An antibody against a DUF424 domain protein, edit by edit

The target is a DUF424 domain-containing protein from Nitrososphaerota, and the sequence used may be one domain of it.

Target sequence: MSYWMKMHRSLTGEVVVAVCDSELLGLRLRVRDGYEVSVSPDFYMGRVVDWEGVKRAMEGATIINLLGNDVVSRAISEGLVCESACIEVGGIKHVQLFR

Starting antibody, heavy and light variable domains: VH: EVQLVESGGGLVQPGGSLRLSCAASGFVFSIYAIHWVRQAPGKGLEWVAYIQPQDGETDYADSVKGRFTISADTSKNTAYLQMNSLRAEDTAVYYCSRSLFFIPLLNELDYWGQGTLVTVSS VL: DIQMTQSPSSLSASVGDRVTITCRASQAIDNYLAWYQQKPGKAPKLLIYAASILQSGVPSRFSGSGSGTDFTLTISSLQPEDFATYYCQSALGGVTFGQGTKVEIK

Predicted complex (target, then binder):
């Protein structure tokens, strides 16, 4: 499986790693009646990586943002994310971790 | 460390104007929505406005639409609230804060400044 | 335009008490709800997001529950530092706060 990943860096050392399942990029997720969210290319579209690329980038991150049933399930299965910390956005799993 | 520092509050007469600033540091400013929330003396919290600096999206509470304008300058990591046609009911401490999530519909606010007092009085 | 109704408006409690505060949304907001604590002269502090997820650094005696329209904040054993005002907030789309619940020492 492949993922879109983008790293956002501040001058003061914040590193936000944004990852979404590749098929989600640019889609609109319907959260409720009248409420949609776009899976923003500005936030997620950096480069395409595999799971090992995601894990490597997470090592340097201060914040990890994962959106997608595949990427979140993999992170749970490897013990990187607790399922109780996950939310759903339009039926899609999402988690944000602070390190 | 994450910091949000408000400034620009003060005493102003009804019908006057003030510009508040929210200087941010310690985080990637452009990807967080920045919110203004106010609290009148002895009262509860009232949301005022937000901006997403990355794309310039804004929204306002009905009570301030047409009078207040939120803006951001990402080169200075600063958000602004231009307040015009001020009324006595605008008297409050004004806090700036940032979104917890990077998803536009999810507006939990994880860091708050210490606030700046605006007093609208004759 | 979601309205949040919080109750009670105030309560008195002793150290060690279990405290429960409720919040009702005027329409369903799933679990997009936050709870804040505010002490006099200070900015609000985020306690709970997504109705039930504890913010980092918040003591485990705080918990949140509910979904849809009815939500509860619980403090399992009140400590001296917990005397404060508590706000719920709808986080879906717009931002709307409840009117607050002041928790005072008995």
């Amino acid at each position: 499986m492949s993922y879109w990943m983008k790293m956002h860096r501040s001058l003061t050392g914040e590193v936000v790693v944004a990852v979404c399942d590749s098929e989600l990029l640019g889609l609109r997720l319907r959260v409720r009646d009248g409420y949609e969210v776009s899976v923003s290319p500005d936030f997620y579209m950096g480069r395409v990586v595999d799971w090992e690329g995601v894990k490597r980038a997470m090592e340097g991150a201060t914040i990890i943002n994962l959106l997608g049933n595949d990427v979140v399930s993999r992170a749970i299965s490897e013990g990187l994310v607790c399922e109780s910390a996950c939310i759903e956005v339009g039926g899609i799993k999402h988690v944000q971790l602070f390190r | 460390e994450v910091q949000l520092v408000e400034s620009g509050g003060g005493l102003v007469q009804p019908g006057g104007s003030l510009r508040l600033s929210c200087a941010a540091s310690g985080f990637v400013f452009s990807i967080y929505a920045i919110h203004w929330v106010r609290q009148a003396p002895g009262k509860g919290l009232e949301w005022v406005a937000y901006i997403q600096p990355q794309d310039g999206e804004t929204d306002y509470a009905d009570s301030v639409k047409g009078r207040f304008t939120i803006s951001a300058d990402t080169s200075k990591n600063t958000a602004y609230l231009q307040m015009n046609s001020l009324r006595a009911e605008d008297t409050a401490v004004y806090y700036c804060s940032r979104s917890l999530f990077f998803i536009p519909l999810l507006n939990e606010l994880d860091y708050w400044g210490q606030g700046t007092l605006v007093t609208v009085s004759s | 335009d979601i309205q949040m109704t919080q109750s009670p408006s105030s309560l008195s409690a002793s150290v060690g008490d279990r405290v429960t505060i409720t919040c009702r949304a005027s329409q369903a907001i799933d679990n997009y709800l936050a709870w804040y604590q505010q002490k006099p002269g200070k900015a609000p502090k985020l306690l709970i997001y997504a109705a039930s997820i504890l913010q980092s650094g918040v003591p485990s005696r705080f918990s949140g529950s509910g979904s849809g329209t009815d939500f509860t904040l619980t403090i399992s054993s009140l400590q001296p530092e917990d005397f404060a005002t508590y706000y719920c907030q709808s986080a879906l789309g717009g931002v709307t706060f409840g009117q607050g619940t002041k928790v005072e020492i008995k």

All the structures here are modelled, and every verdict on binding comes from a score computed on a predicted interface, not from a measurement. Residues are numbered sequentially along each chain, not by an antibody numbering scheme.

The first design combined heavy Phe102Asp with light Gly93His, and its predicted affinity fell sharply. Heavy Phe102 sits in CDR-H3, where it had lain against the target's Val16, Phe43, Asn65 and Gln96. Asp102 kept only Phe43 and hydrogen-bonded to Asn65 and His94. In CDR-L3, light His93 settled on the target's Tyr35, which Gly93 had only grazed. The whole pose shifted, and heavy Val28 and Leu100 lost their backbone hydrogen bonds to Glu14 and Gln96. A small charged side chain probably suits this partly greasy site poorly, though the two edits can't be separated. The starting antibody remained the reference.

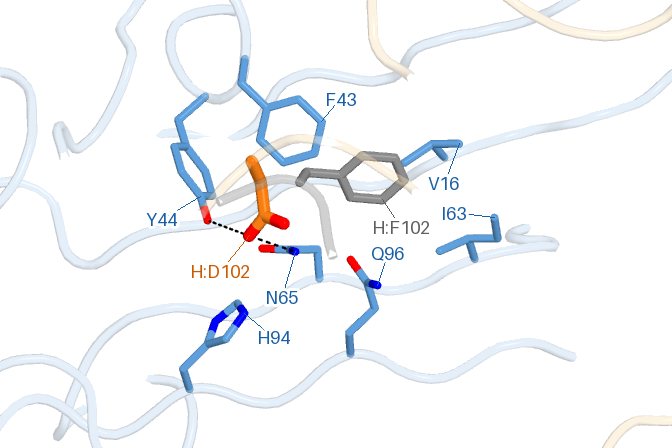
Heavy Phe102Asp, with the old side chain in gray, the new one in orange and target residues including Val16, Phe43, Asn65 and Gln96 in blue. Each close-up shows one of several predicted models, with close polar atoms joined by dashes; a bond that most other predictions lack is treated as absent in the text.

The next design paired heavy Phe102Asp with light Ile53Thr, and the calculation strongly disfavored it. Light Ile53, in CDR-L2, had rested on the target's Ala85, while heavy Phe102 filled the site just described. Neither new side chain could be placed with confidence, so there are no new contacts to read. Both edits swapped a greasy side chain for a more polar one, which may have weakened the interface, but their shares are unknown. The reference was unchanged.

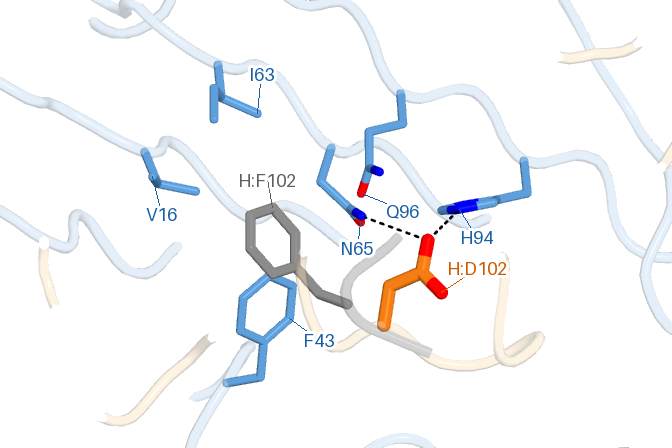
Heavy Phe102Asp again, shown with the target's Val16, Phe43, Asn65, His94 and Gln96.

Heavy Val28Tyr was tried alone, and it was predicted to be severely damaging. Val28 is in CDR-H1, set against the target's His8, Arg9, Ser10 and Glu14, with a backbone hydrogen bond to Glu14. Tyr28 kept all of that. The losses were next door: heavy Ile31 came away from His8 and Phe43, and heavy Tyr32 no longer lay against Glu14. Perhaps the bulkier ring crowded its neighbors in the loop. Val28 stayed in the reference.

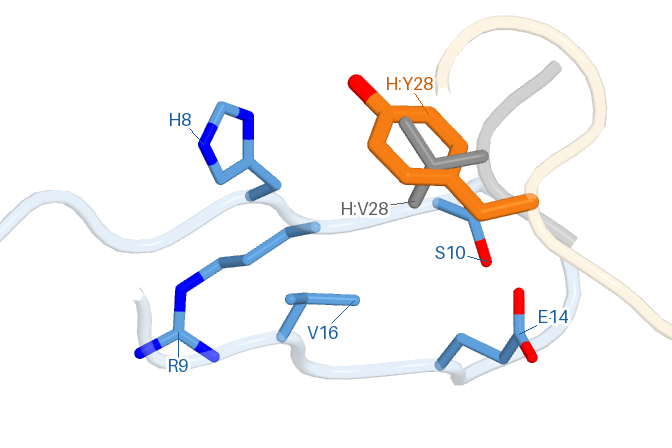
Heavy Val28Tyr beside the target's His8, Arg9, Ser10, Glu14 and Val16.

Heavy Phe102Tyr came next, again in CDR-H3, and predicted affinity fell, though less steeply than in the designs before it. Tyr102 stayed against the target's Phe43 and gained a hydrogen bond to Ser40, but gave up Val16, Asn65 and Gln96. Tyrosine is still aromatic, so the added polar hydroxyl may be what fits less well here. The edit was not carried forward.

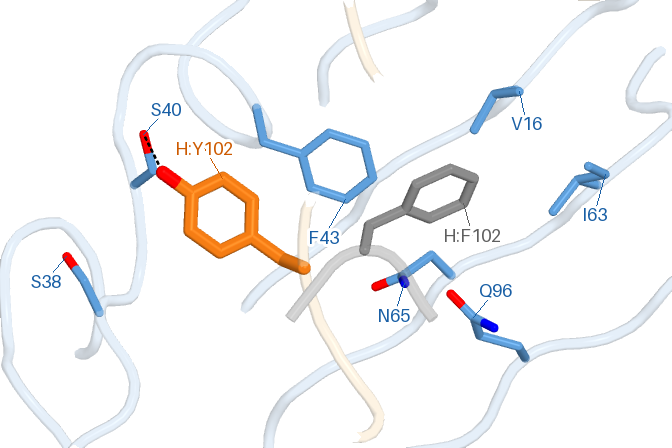
Heavy Phe102Tyr with the target's Val16, Ser40, Phe43, Asn65 and Gln96.

The following design joined heavy Phe102His to light Leu92Trp, and its predicted affinity dropped by a wide margin. Heavy His102 held on to Phe43 alone among the old contacts. In CDR-L3, light Leu92 had lain against the target's Arg32 and Tyr35; Trp92 covered Val31 and Arg32 instead and made a backbone hydrogen bond to Arg32. Meanwhile light Asp30 lost its salt bridge with Arg32, and light Ala28 lost its backbone hydrogen bond there. Losing that charge pairing may have hurt, but the edits remain entangled. The reference stood.

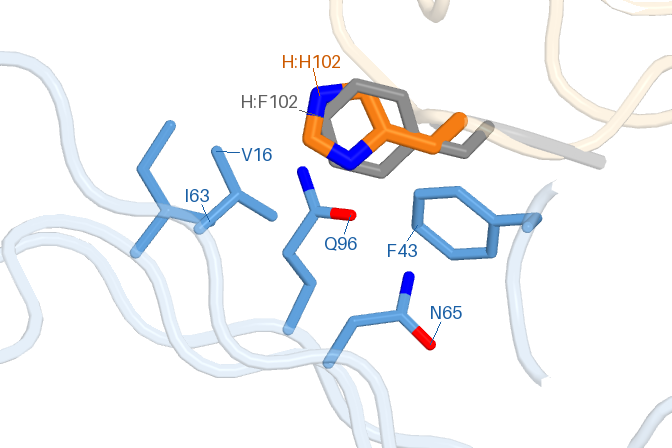
Heavy Phe102His with the target's Val16, Phe43, Ile63, Asn65 and Gln96.

Light Leu92Trp then appeared alongside light Gly93Trp, and the pair was heavily disfavored by the calculation. Trp93 reached the target's Val31, Arg32 and Tyr35, but Trp92 merely brushed Arg32. The pose moved: heavy Arg98 gained a salt bridge with Glu14, while heavy Val28 and Leu100 again lost their backbone hydrogen bonds to Glu14 and Gln96. Two large rings side by side in CDR-L3 may have forced the shift. Neither edit was kept.

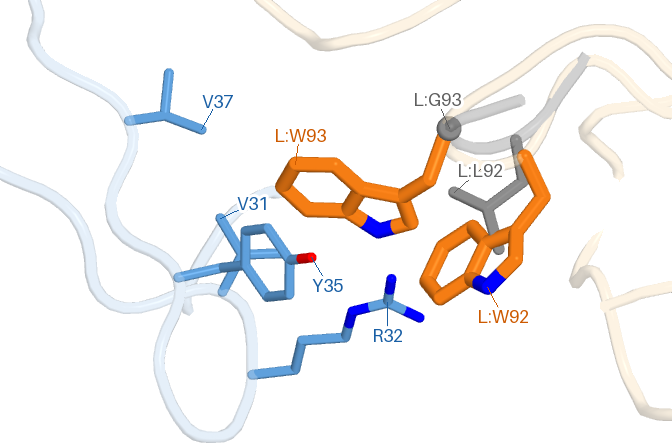
Light Leu92Trp and Gly93Trp near the target's Val31, Arg32, Tyr35 and Val37, with the old binder laid onto the new pose.

Another design carried heavy Tyr32Arg and heavy Leu105Gly, and predicted affinity was essentially level. Tyr32, in CDR-H1, had hydrogen-bonded to the target's Glu14; Arg32 only skimmed Glu14, Ile63 and Phe98. In CDR-H3, Leu105 had covered Val31, Tyr35, Glu36 and Val37, and Gly105 left little more than a touch on Tyr35. Light Asp30 also lost its salt bridge with the target's Arg32, but light Gln27 gained a hydrogen bond to that residue, and heavy Phe102 and Ile103 reached Ile63 and Leu67. Those gains may have offset the losses. With no improvement, the reference stayed put.

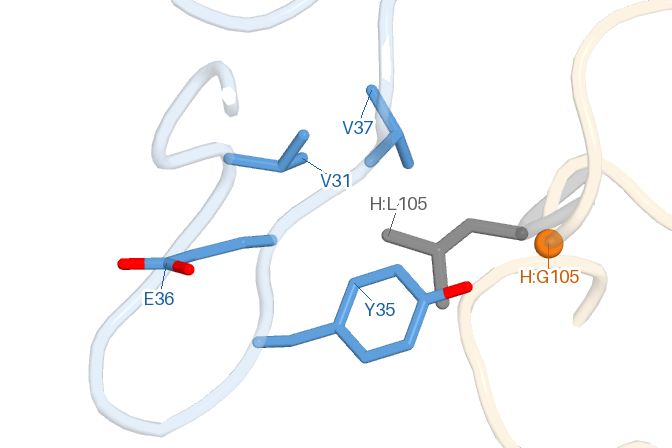
Heavy Leu105Gly with the target's Val31, Tyr35, Glu36 and Val37.

Light Asp30Gly was a lone edit in CDR-L1, and it was predicted to be very damaging. Asp30 had lain on the target's Arg32 and formed a salt bridge with it. Gly30 made no lasting contact, and the nearby backbone hydrogen bond from light Ala28 to Arg32 disappeared too. The likeliest reason is the loss of a negative charge facing a positive one. Asp30 remained.

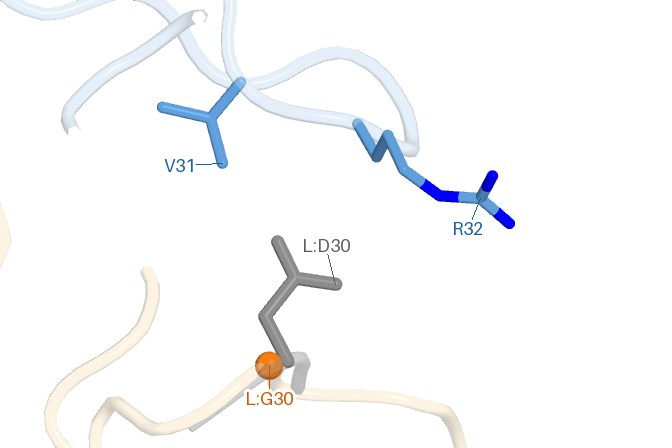
Light Asp30Gly beside the target's Val31 and Arg32.

Heavy Leu105Met, back in CDR-H3, was tolerated, with predicted affinity about the same. Met105 still covered the target's Tyr35, Glu36 and Val37, giving up only Val31. Both side chains are greasy and similar in size, which fits the flat result. The reference kept Leu105.

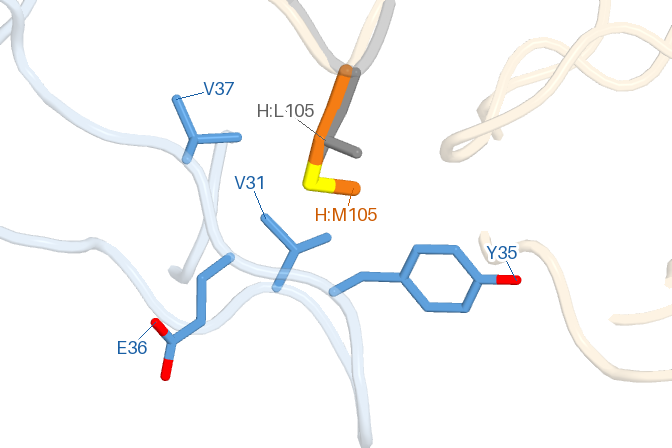
Heavy Leu105Met with the target's Val31, Tyr35, Glu36 and Val37.

Heavy Asp55Glu, in CDR-H2, was favored by the calculation, and predicted affinity rose. Asp55 had made no lasting contact with the target. Glu55 formed a hydrogen bond to Ser40, although it also sat near the like-charged Asp42. The longer side chain probably gains more from Ser40 than it loses to Asp42, since the charge itself did not change. This edit was carried forward, and the antibody with Glu55 became the new reference.

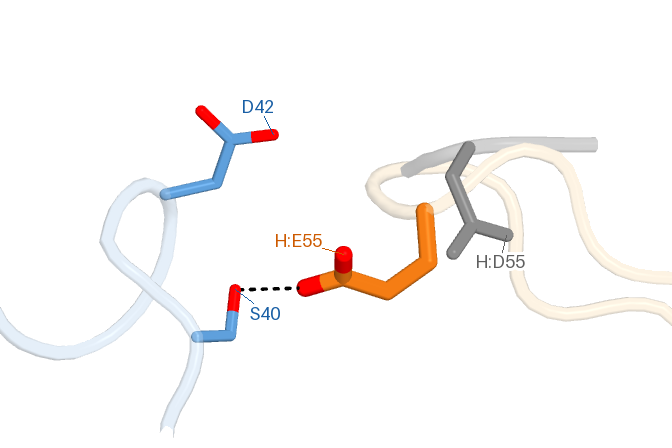
Heavy Asp55Glu with the target's Ser40 and Asp42.

On that background, heavy Phe101Lys was combined with heavy Leu105Phe, and predicted affinity hardly moved. Phe101, in CDR-H3, had lain against the target's Ile87, His94 and Gln96; Lys101 just grazed Gln96. Phe105 traded Tyr35 and Glu36 for Val31 and Val89 while keeping Val37. New greasy contact at position 105 may have made up for what was lost at 101, but the pair can't show this. The reference did not change.

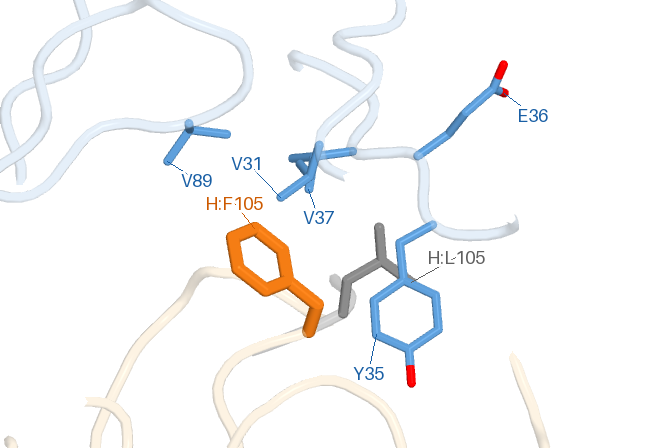
Heavy Leu105Phe with the target's Val31, Tyr35, Glu36, Val37 and Val89.

Heavy Gln54Glu, a single edit in CDR-H2, brought a steep fall in predicted affinity. Gln54 had rested on the target's Asp42, its side chain hydrogen-bonded to the Asp42 backbone. Glu54 scarcely met that residue, and the pose shifted, with heavy Val28 leaving Glu14 and heavy Phe101 leaving Ile87. Repulsion between two negative charges is a plausible cause. Gln54 was retained.

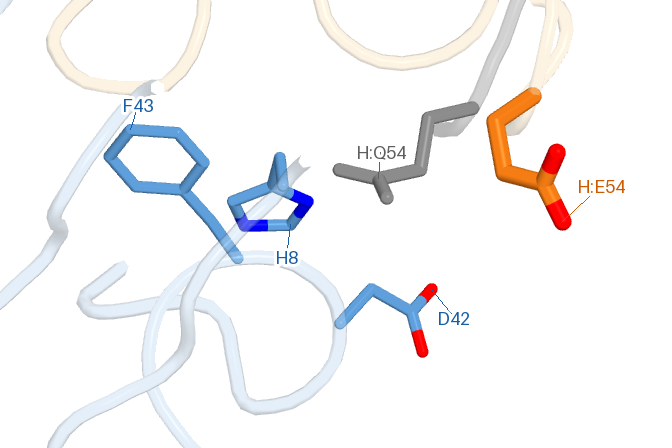
Heavy Gln54Glu with the target's His8, Asp42 and Phe43.

Heavy Arg98Phe, at the start of CDR-H3, was also strongly disfavored. Arg98 had made only slight contact with the target's Glu14, and Phe98 could not be placed reliably. So small a contact does not explain so large a drop, and the cause is left open. The reference kept Arg98.

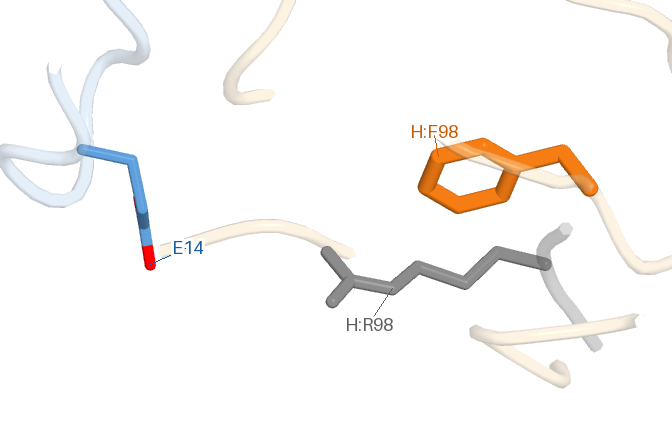
Heavy Arg98Phe near the target's Glu14.

Heavy Leu106Ile and light Ile53Ser were made together, and predicted affinity fell far below the reference. In CDR-H3, Ile106 touched the target's Ile87 and Val89 as lightly as Leu106 had. In CDR-L2, Ser53 lost most of Ile53's hold on Ala85. Heavy Phe101 also left Ile87 and His94, and light Asp30 no longer lay against Arg32. Swapping a greasy side chain for small, polar serine may have contributed, but the design doesn't isolate it. Neither edit went forward.

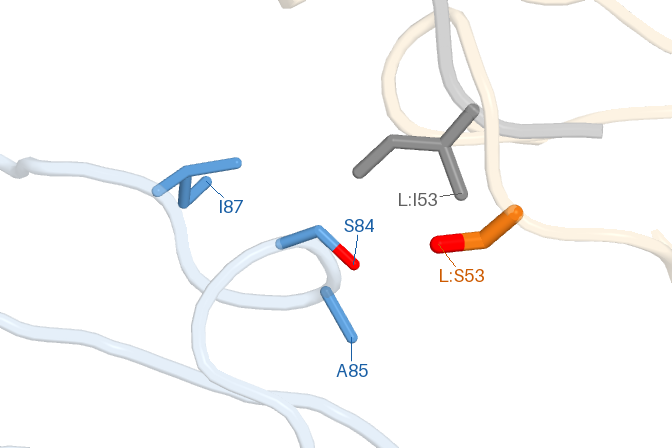
Light Ile53Ser with the target's Ser84, Ala85 and Ile87.

Heavy Val28Ile and heavy Phe102Ile formed the next pair, and the prediction was again much worse. Ile28 kept every contact of Val28 and added the target's Val16. Ile102 held Phe43 and Gln96, with a new backbone hydrogen bond to Gln96, but lost Val16. Elsewhere, light Ala28 lost its backbone hydrogen bond to Arg32. The missing aromatic ring at 102 is one possible reason, though the edits were not tested apart. The reference was left as it was.

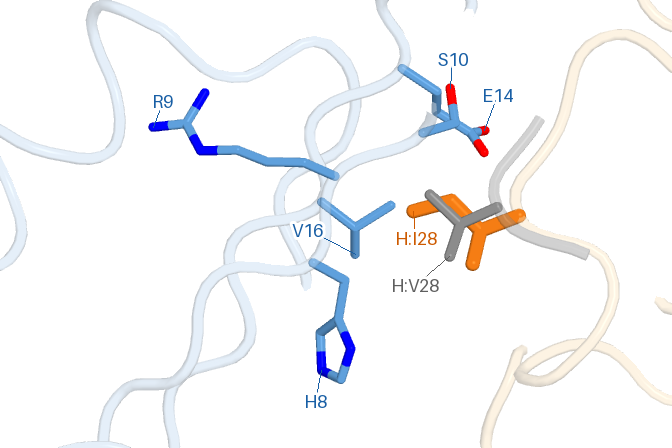
Heavy Val28Ile with the target's His8, Arg9, Ser10, Glu14 and Val16.

Heavy Ile103Leu was joined with light Tyr32Phe, and predicted affinity rose. In CDR-H3, Leu103 lay against the target's Val37, Val89 and His94, just as Ile103 had. In CDR-L1, Phe32 stayed on Val31 but gave up the side-chain hydrogen bond to the Glu88 backbone. The listed contacts don't explain the gain, and neither edit can claim it. Both were carried into the new reference.

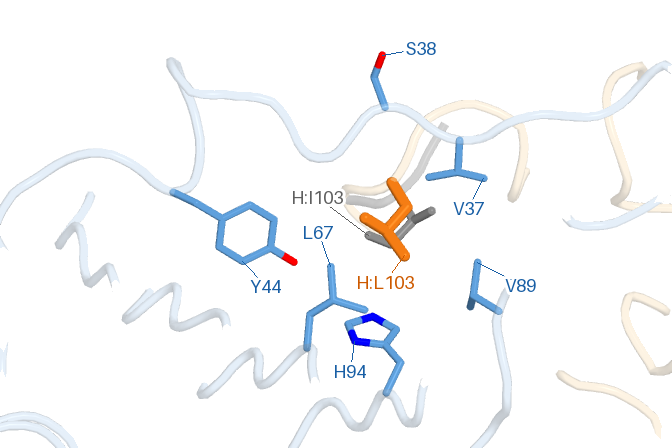
Heavy Ile103Leu with the target's Val37, Leu67, Val89 and His94.

Heavy Leu103Thr then revisited that CDR-H3 position, and predicted affinity fell. Thr103 kept the target's Val37 and His94 and added a hydrogen bond to His94, but it lost Val89, and heavy Phe101 moved off His94. A smaller, more polar side chain probably covers this greasy patch less well. Leu103 stayed in the reference.

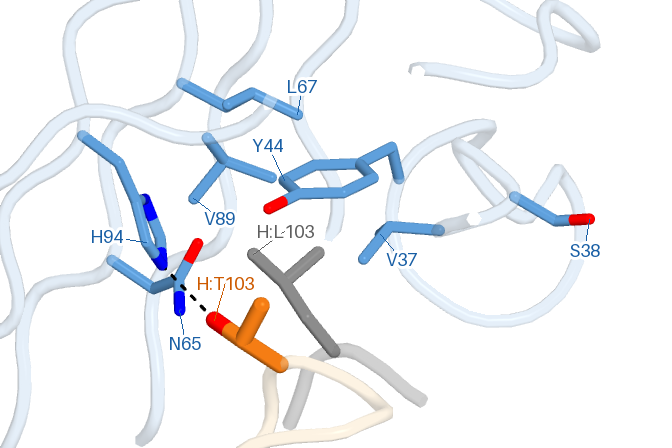
Heavy Leu103Thr with the target's Val37, Asn65, Val89 and His94.

Heavy Gln54Arg and heavy Leu105Ile came together, and the pair was tolerated, with predicted affinity about unchanged. Arg54 kept the side-chain hydrogen bond to the Asp42 backbone, though it sat near the target's like-charged Lys6. Ile105 held Tyr35, Glu36 and Val37 and added Val31. Arginine, unlike glutamate, brings no negative charge toward Asp42, which may be why this position held up. Neither edit was adopted.

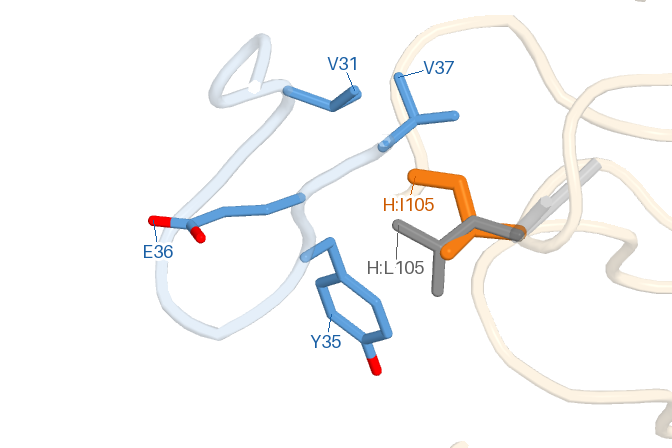
Heavy Leu105Ile with the target's Val31, Tyr35, Glu36 and Val37.

The overall best by prediction was therefore the starting antibody with heavy Asp55Glu, heavy Ile103Leu and light Tyr32Phe.

Final antibody, heavy and light variable domains: VH: EVQLVESGGGLVQPGGSLRLSCAASGFVFSIYAIHWVRQAPGKGLEWVAYIQPQEGETDYADSVKGRFTISADTSKNTAYLQMNSLRAEDTAVYYCSRSLFFLPLLNELDYWGQGTLVTVSS VL: DIQMTQSPSSLSASVGDRVTITCRASQAIDNFLAWYQQKPGKAPKLLIYAASILQSGVPSRFSGSGSGTDFTLTISSLQPEDFATYYCQSALGGVTFGQGTKVEIK

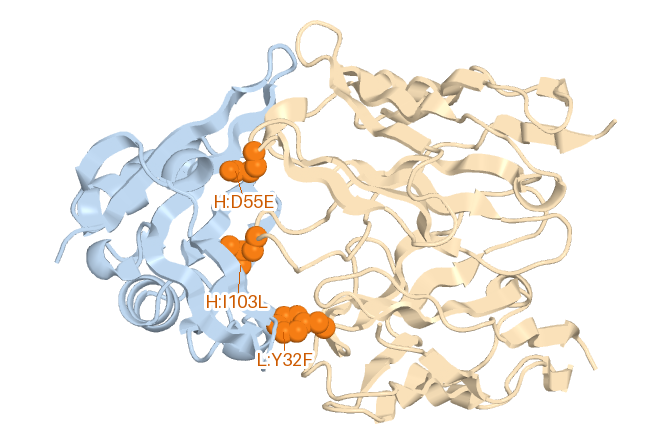
The whole final complex, with the target in pale blue, the antibody in pale orange and the side chains that differ from the start as orange spheres.

What does this target want from a binder? The predictions favor a greasy aromatic at heavy 102, set against the target's Val16, Phe43 and Gln96. Phenylalanine beat tyrosine in a direct comparison, and aspartate, histidine and isoleucine fared badly in designs that carried a second edit. At heavy 103, leucine was favored over threonine; whether it beats isoleucine is unresolved.

Charge matters at the edges. Light 30 wants a negative side chain for the target's Arg32, and glycine there was costly. Near Asp42, heavy 54 should keep a side chain that can hydrogen-bond without being negative: glutamine served, arginine was tolerated in a pair, and glutamate was damaging. Heavy 55 is different, since glutamate there was favored, with Ser40 in reach.

Heavy 28 is best left as valine, since tyrosine was damaging even with its contacts intact, and heavy 98 as arginine, for reasons the contacts don't show. A greasy residue at light 53 looks sensible, but its polar replacements were only tried in pairs. Bulky tryptophans in CDR-L3 are best avoided, with the same caution. Heavy 105 looks forgiving: methionine alone was neutral, as were the pairs carrying glycine, phenylalanine or isoleucine. It seems a better place to vary than heavy 102.